# Mutating a nanobody against a Nocardioides DUF6907 domain-containing protein

Target sequence: MESSRPTWLDEPCPSWCLREHDEDDHPEDREHRGEPVDLAVVATGEDAVPVTDALAPLDLIVQLHRRVGAPVEWVSIEPAEARQPRLALTRGSARALATALRRVEGHPGPGSLVEIPDDLSSG

Starting nanobody, numbered sequentially along the chain: QVQLVESGGGLVRPGGSLRLSCAASGSLRHFDRMGWYRQAPGKQRELVARISYAGSTNYADSVKGRFTISRDNAKNAVYLQMNSLKPEDTAVYYCNAKALNREGEEYWGQGTQVTVSS

In silico complex, binder last:
């Protein structure tokens, strides 16, 4: 009849999964995938020296995924055209990366306290 | 909004080849499964070939070895290379794609006629 669960899928879908799983899914496609998030960046080319004109616009896709039956949730960052990950992180590592990026970007919150200089934080 | 636009159908003799193309128009950038279905007069619509987001393919038994599906994710296009065509392949061929988003909308093209005859 309609969308019955595939016989090979014996786990509930995570709340973030947007895929409709099918009995005929190839084993390599038996995975959960979340909403693809498009990210337009300007980046350097491979091995480019930052002072060159090697800057290029690049469309990246950021997406949460997990193999059916596997314990680890992954966040992939990959070019839209190549579908080959530039980086694949566990979900926890992706969270840590987000925190690090905010710190490096130097984004103080509204009304926040002045940050202590680095030489004091080492004590 | 989103429209699937097919091309490449036509009349061909047995043993010939055709290449069907289908491209999504509009702002939607991400599709899960894309594929081709066909319907001959008086028959139910049947899957011909399907290709997943990751590039894995499924084919109907009647076309294995003769047809090849491929996709270009940057162009949101799907293609069907049809070789060694037989009169039994005569049908209207429909492009199909499912959006990979919260709505999960499924889109169908209007169809393109493929006729294989002497």
């Amino acid at each position: 009849m309609e969308s019955s669960r595939p016989t090979w899928l014996d786990e509930p879908c995570p709340s973030w999964c947007l895929r409709e799983h099918d009995e005929d899914d190839h084993p390599e496609d038996r995975e959960h995938r979340g909403e693809p998030v498009d990210l337009a960046v300007v980046a350097t080319g491979e091995d480019a020296v930052p002072v060159t004109d090697a800057l290029a616009p690049l469309d990246l896709i950021v997406q949460l995924h997990r193999r059916v039956g596997a314990p680890v949730e992954w966040v992939s960052i990959e070019p839209a055209e190549a579908r080959q990950p530039r980086l694949a992180l566990t979900r926890g590592s992706a969270r840590a990366l987000a925190t690090a990026l905010r710190r490096v970007e130097g984004h103080p919150g509204p009304g926040s306290l002045v940050e202590i200089p680095d030489d004091l934080s080492s004590g | 909004q989103v429209q699937l636009v097919e091309s490449g159908g036509g009349l061909v003799r047995p043993g010939g080849s055709l290449r069907l193309s289908c491209a999504a128009s509009g702002s939607l950038r991400h599709f899960d499964r894309m594929g081709w279905y066909r319907q001959a007069p008086g028959k139910q619509r049947e899957l011909v070939a399907r290709i997943s987001y990751a590039g894995s393919t499924n084919y109907a038994d009647s076309v294995k070895g003769r047809f090849t599906i491929s996709r270009d994710n940057a162009k949101n296009a799907v293609y069907l290379q049809m070789n060694s065509l037989k009169p039994e392949d005569t049908a209207v061929y429909y492009c199909n794609a499912k959006a990979l988003n919260r709505e999960g909308e499924e889109y169908w093209g209007q169809g393109t006629q493929v006729t294989v005859s002497s």

All structures here were predicted, and every verdict on binding was computed from them rather than measured.

## 1. Arg33Glu

In the binder's CDR1, Arg33 formed a salt bridge with target Asp25, hydrogen-bonded to the Glu20 backbone and sat near the like-charged Arg19. Glutamate was predicted to weaken binding, so the starting design remained the incumbent. The variant could not be placed reliably on the target, perhaps because nearby acidic residues repelled the new carboxylate.

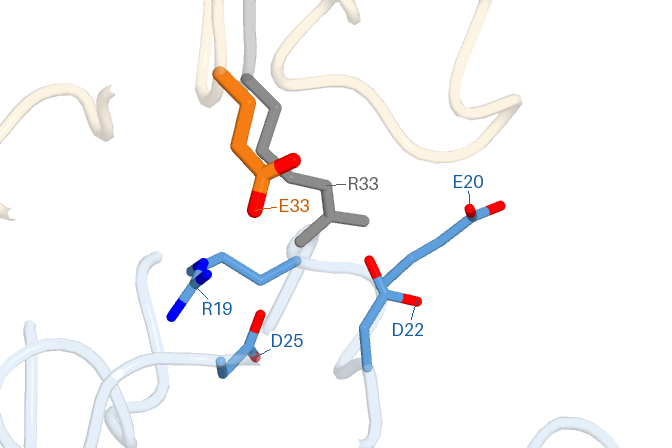
Arg33Glu near target Arg19, Glu20, Asp22 and Asp25, with the old side chain gray, the new one orange and target residues blue. In every panel, a dashed line is a polar contact in that particular model; only those that persist from model to model count as bonds in the text.

## 2. Arg50Ile + Arg102His

Arg50 in CDR2 paired with target Asp22, while Arg102 in CDR3 only grazed target Ser15 and Leu18. This variant scored below the incumbent and was dropped. No dependable binding geometry emerged. Losing the Asp22 salt bridge was a plausible cause, although neither mutation was tested alone.

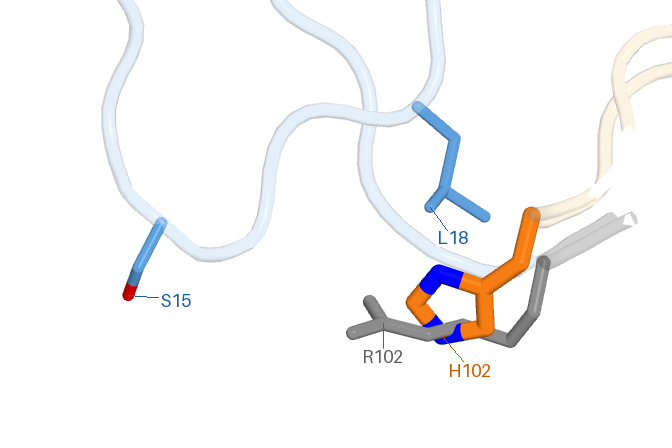
Arg102His beside target Ser15 and Leu18.

## 3. Lys98Tyr

Lys98 in CDR3 made a salt bridge with target Glu20. Tyrosine left predicted binding essentially unchanged, and the incumbent stayed. The new ring found no consistent partner, but binder Tyr53 gained hydrogen bonds with target Glu78 and Arg83. Either these offset the missing salt bridge, or it had contributed little.

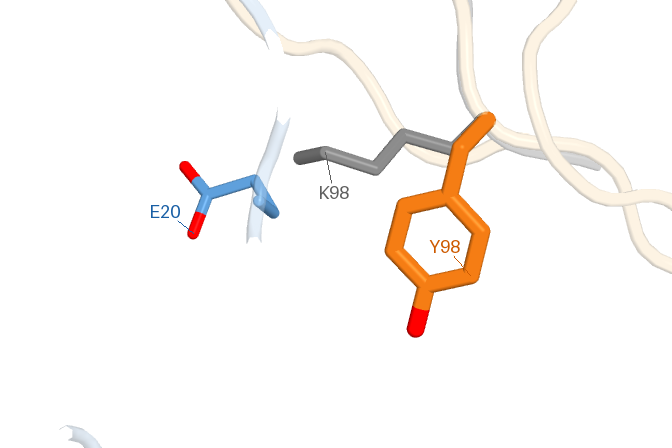
Lys98Tyr with target Glu20.

## 4. Ala54Leu

The small Ala54 in CDR2 made only glancing contact with target Asp29. Leucine was predicted to strengthen binding, and the variant became the incumbent. Leu54 packed against target Glu31, suggesting that its length reached surface that alanine could not. Changes in CDR1 may also have helped: binder Arg29 gained a salt bridge with target Glu78 and took over packing against target Ile61 from binder His30.

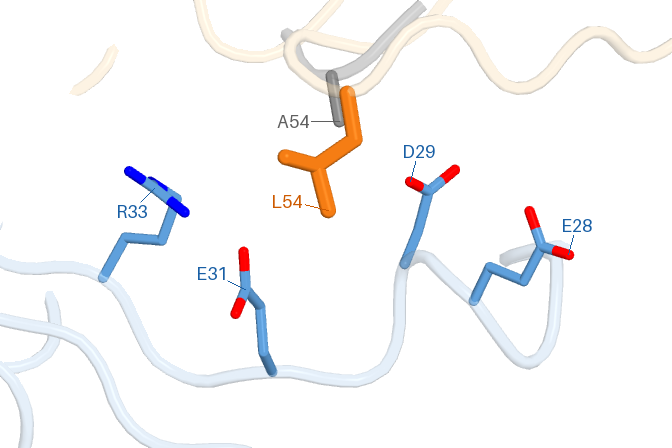
Ala54Leu among target Glu28, Asp29, Glu31 and Arg33.

## 5. Arg33Glu + Leu100Ile

Binder Arg33 now formed salt bridges with target Asp22 and Asp25, and Leu100 in CDR3 rested on target Leu18, Arg19 and Pro36. The double mutant was a far poorer predicted binder and was discarded. It had no well-defined position on the target. Charge repulsion at Glu33 probably contributed again, while the effect of isoleucine's different branching was not isolated.

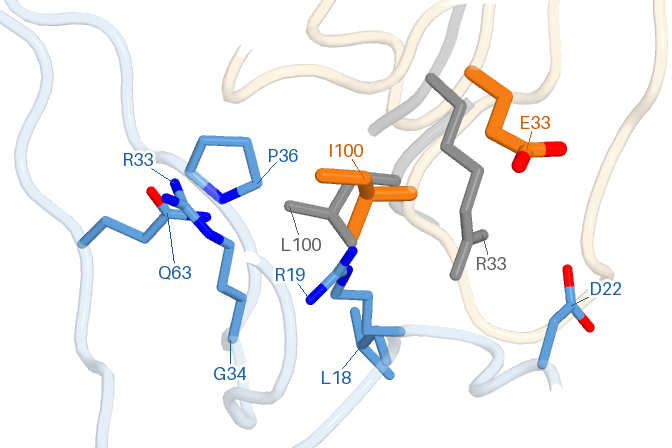
Arg33Glu + Leu100Ile with target residues including Leu18, Arg19, Asp22 and Pro36.

## 6. His30Pro

His30 in CDR1 lay against target Pro36 and Asp38 and hydrogen-bonded to the latter. Proline was inferior by the score, so histidine stayed. Pro30 merely brushed target Ile61 and Ala80, and binder Arg29 switched its salt bridge from target Glu78 to Asp38. Proline cannot donate a hydrogen bond and restricts the backbone, so it may have both removed a contact and reshaped the loop.

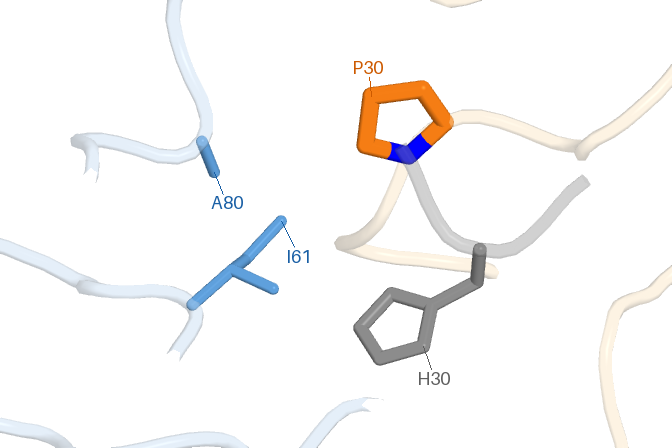
His30Pro near target Ile61 and Ala80, with the old binder laid onto the new pose.

## 7. Ser56Asn

Ser56 in CDR2 touched target His26 and Asp29, with a hydrogen bond to Asp29. The mutation was predicted to boost binding and joined Ala54Leu in the incumbent. Asn56 kept the same contacts, while binder Tyr53 gained packing and a hydrogen bond with target Glu31. The larger amide may have settled the loop more favorably, though its own contacts did not explain the gain.

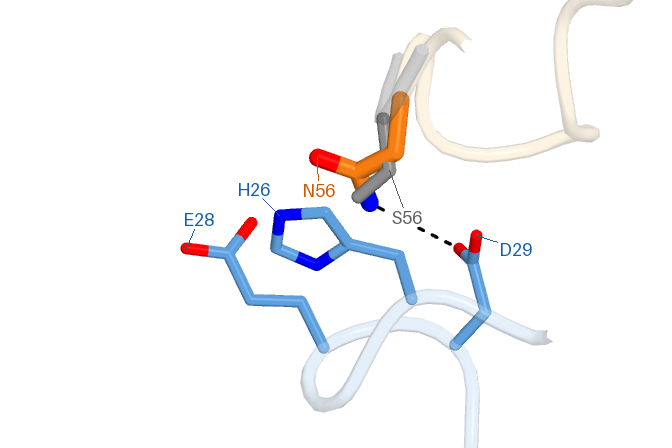
Ser56Asn alongside target His26, Glu28 and Asp29.

## 8. Arg33Tyr + Tyr53Leu

Binder Arg33 still bridged to target Asp22 and Asp25, close to the positive Arg19. Tyr53 in CDR2 packed against target Arg19, Glu31 and Arg33 and hydrogen-bonded to Glu31. The variant scored above the incumbent, and both mutations were carried forward.

Tyr33 hydrogen-bonded to target Asp25, and Leu53 kept the packing against target Arg33. Relieving repulsion from Arg19 while still reaching Asp25 may have outweighed the lost salt bridges, but the gain could not be assigned to either mutation alone.

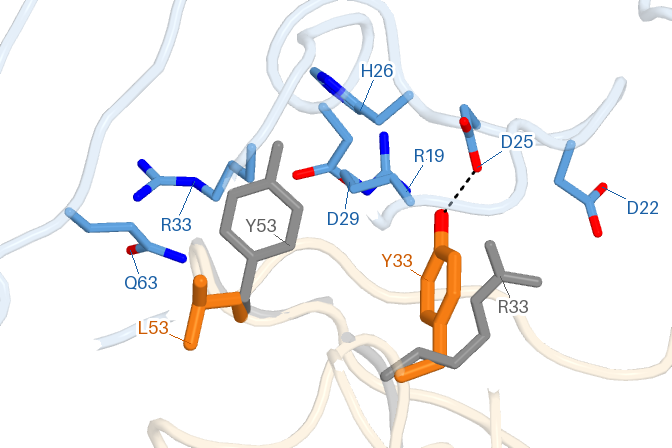
Arg33Tyr + Tyr53Leu with target residues including Arg19, Asp22, Asp25 and Arg33.

## 9. Leu100Gly

Binder Leu100 covered the patch formed by target Leu18, Arg19 and Pro36. Glycine was predicted to diminish binding sharply and was not kept. Gly100 only skimmed target Leu18, Gly34 and Pro36. Removing the side chain probably cost hydrophobic packing and loosened CDR3, which a salt bridge gained between binder Arg50 and target Asp25 did not make up for.

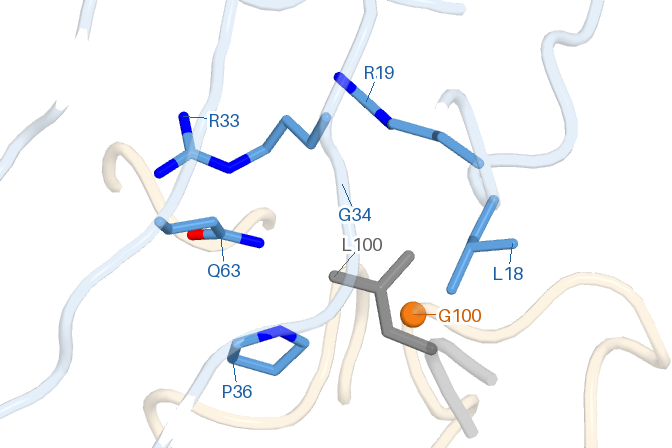
Leu100Gly facing target Leu18, Arg19, Gly34 and Pro36.

## 10. Ser52Asn

Ser52 in CDR2 hydrogen-bonded to target Asp29. With asparagine there, the design scored far below the incumbent, which stood. Asn52 made just faint contact with target Arg19, Asp25 and Asp29, and binder Tyr33 lost its hydrogen bond to Asp25. The site seemed to suit a small hydroxyl, with a bulkier amide disturbing its neighbors.

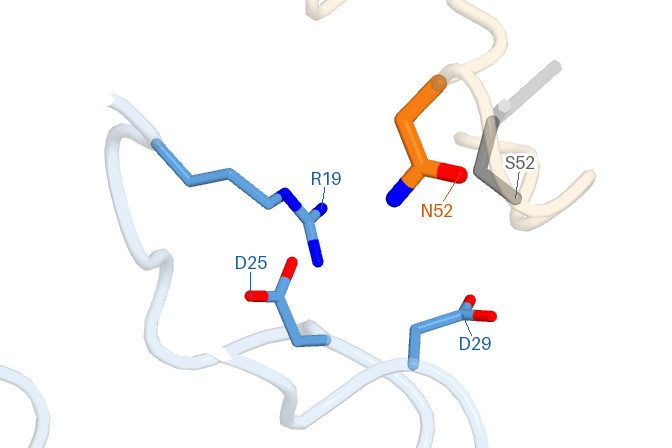
Ser52Asn near target Arg19, Asp25 and Asp29.

## 11. His30Leu + Asn56Leu

Binder His30 hydrogen-bonded to target Asp38 and touched Pro36. Binder Asn56 lay against target His26 and by now hydrogen-bonded to both Glu28 and Asp29. The paired leucines were far inferior by the score and were rejected. Modelling gave no trustworthy arrangement of the complex. Nonpolar side chains likely left the target's carboxylates without partners, though each mutation's share was unknown.

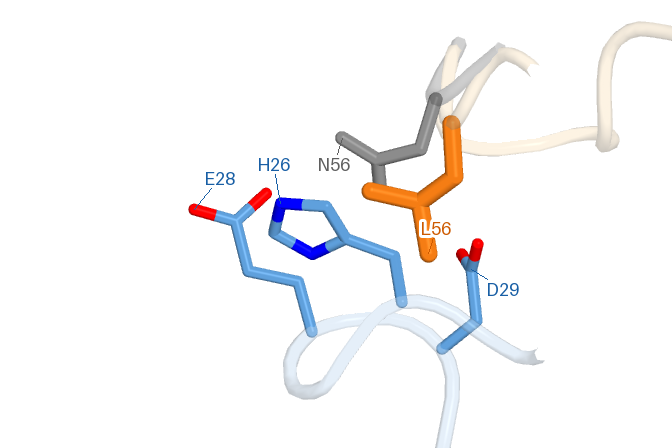
Asn56Leu near target His26, Glu28 and Asp29, with the variant laid onto the earlier design's pose.

## 12. Leu53Lys

Binder Leu53 leaned on target Arg33. Lysine was predicted to weaken binding greatly, so leucine remained. Lys53 brought a positive charge close to that arginine, and the nanobody shifted. Binder Asp32 gained a salt bridge with target Arg33, but binder His30 lost its packing against Pro36 and its hydrogen bond to Asp38. Local repulsion may thus have disrupted contacts in another loop.

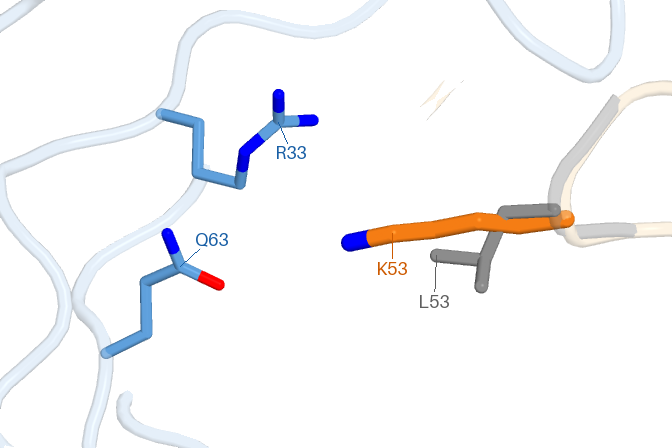
Leu53Lys beside target Arg33 and Gln63, with the old binder laid onto the new pose.

## 13. Tyr33Lys

Binder Tyr33 offered a hydrogen bond to target Asp25. The lysine variant was a poorer predicted binder and was set aside. Lys33 formed salt bridges with target Asp22 and Asp25, yet binder Arg29 traded target Glu78 for Asp38 and lost its packing against Ile61. That rearrangement, or the cost of stripping water from a charge near target Arg19, may have outweighed the new ion pairs.

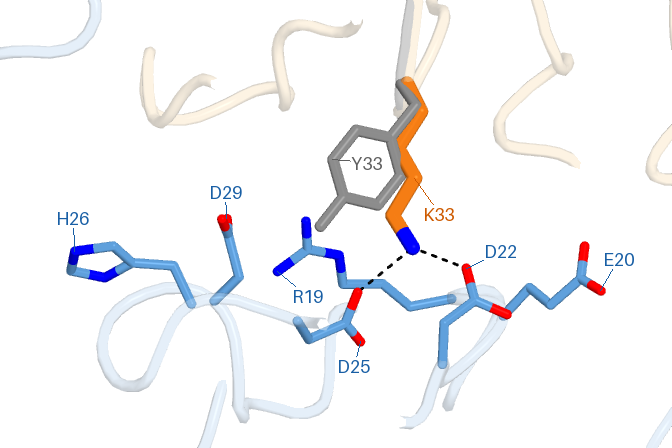
Tyr33Lys with target residues including Arg19, Glu20, Asp22 and Asp25.

## 14. Tyr33Asn

This mutation also replaced the binder tyrosine that bonded to target Asp25. Asparagine was predicted to diminish binding, leaving the incumbent in place. Asn33 scarcely reached target Asp22, and binder Asn58 lost its hydrogen bond to the backbone of target Asp24. Although neutral and polar, asparagine was probably too short to span the gap to Asp25.

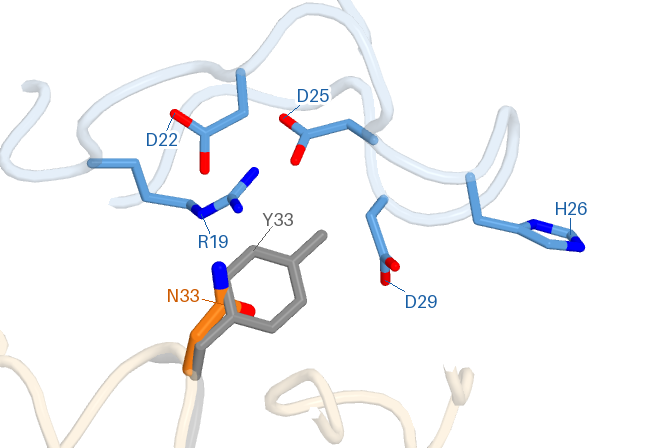
Tyr33Asn among target Arg19, Asp22, Asp25, His26 and Asp29.

## 15. Leu100Ala

Binder Leu100 sat against target Leu18, Arg19 and Pro36. The alanine variant scored below the incumbent and was not adopted. Ala100 retained only a light touch on Leu18. As with glycine, lost packing was the likely cause, and the milder penalty may have reflected alanine's methyl group or less flexible backbone.

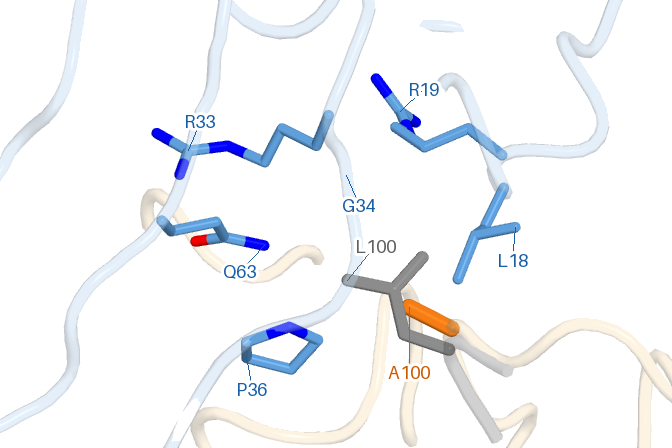
Leu100Ala opposite target Leu18, Arg19, Gly34 and Pro36.

## The best design and what the target favors

The best design carried Arg33Tyr + Tyr53Leu + Ala54Leu + Ser56Asn. It was a far better predicted binder than the starting nanobody, with a confidently modelled interface.

Final sequence: QVQLVESGGGLVRPGGSLRLSCAASGSLRHFDYMGWYRQAPGKQRELVARISLLGNTNYADSVKGRFTISRDNAKNAVYLQMNSLKPEDTAVYYCNAKALNREGEEYWGQGTQVTVSS

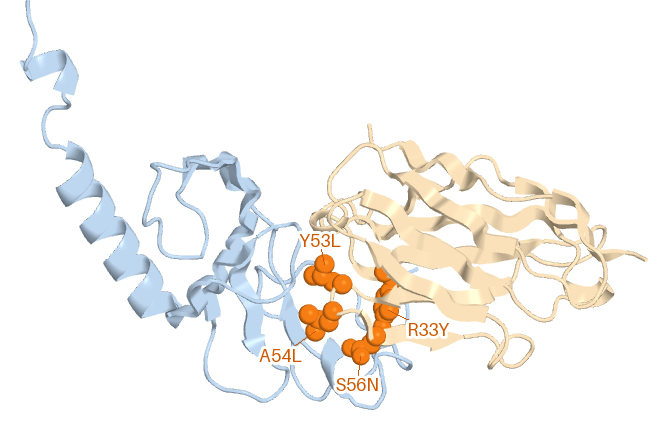
The whole final complex, with the target pale blue, the binder pale orange and side chains that differ from the start as orange spheres.

The predictions favored hydrogen-bonding side chains of suitable length along the target's acidic stretch from Asp22 to Asp29. On the binder, that meant tyrosine at 33, a small serine at 52 and asparagine at 56, supported by Asn58 and the Arg50 salt bridge. Binder His30 held target Pro36 and Asp38, while binder Arg29 and Asp32, neither of them mutated, paired with target Glu78 and Arg19. The salt bridge from binder Lys98 appeared replaceable.

For packing, the predictions favored leucine at binder position 100, against target Leu18, Arg19 and Pro36, and at 54, against target Glu31. An uncharged residue at 53 suited the neighboring target Arg33.

They disfavored glutamate, lysine or asparagine at binder position 33, proline at 30, asparagine at 52, lysine at 53, small residues at 100 and leucines at 30 and 56 together. Although the site was largely acidic, it also held Arg19 and Arg33, and adding positive charge near them lowered predicted binding.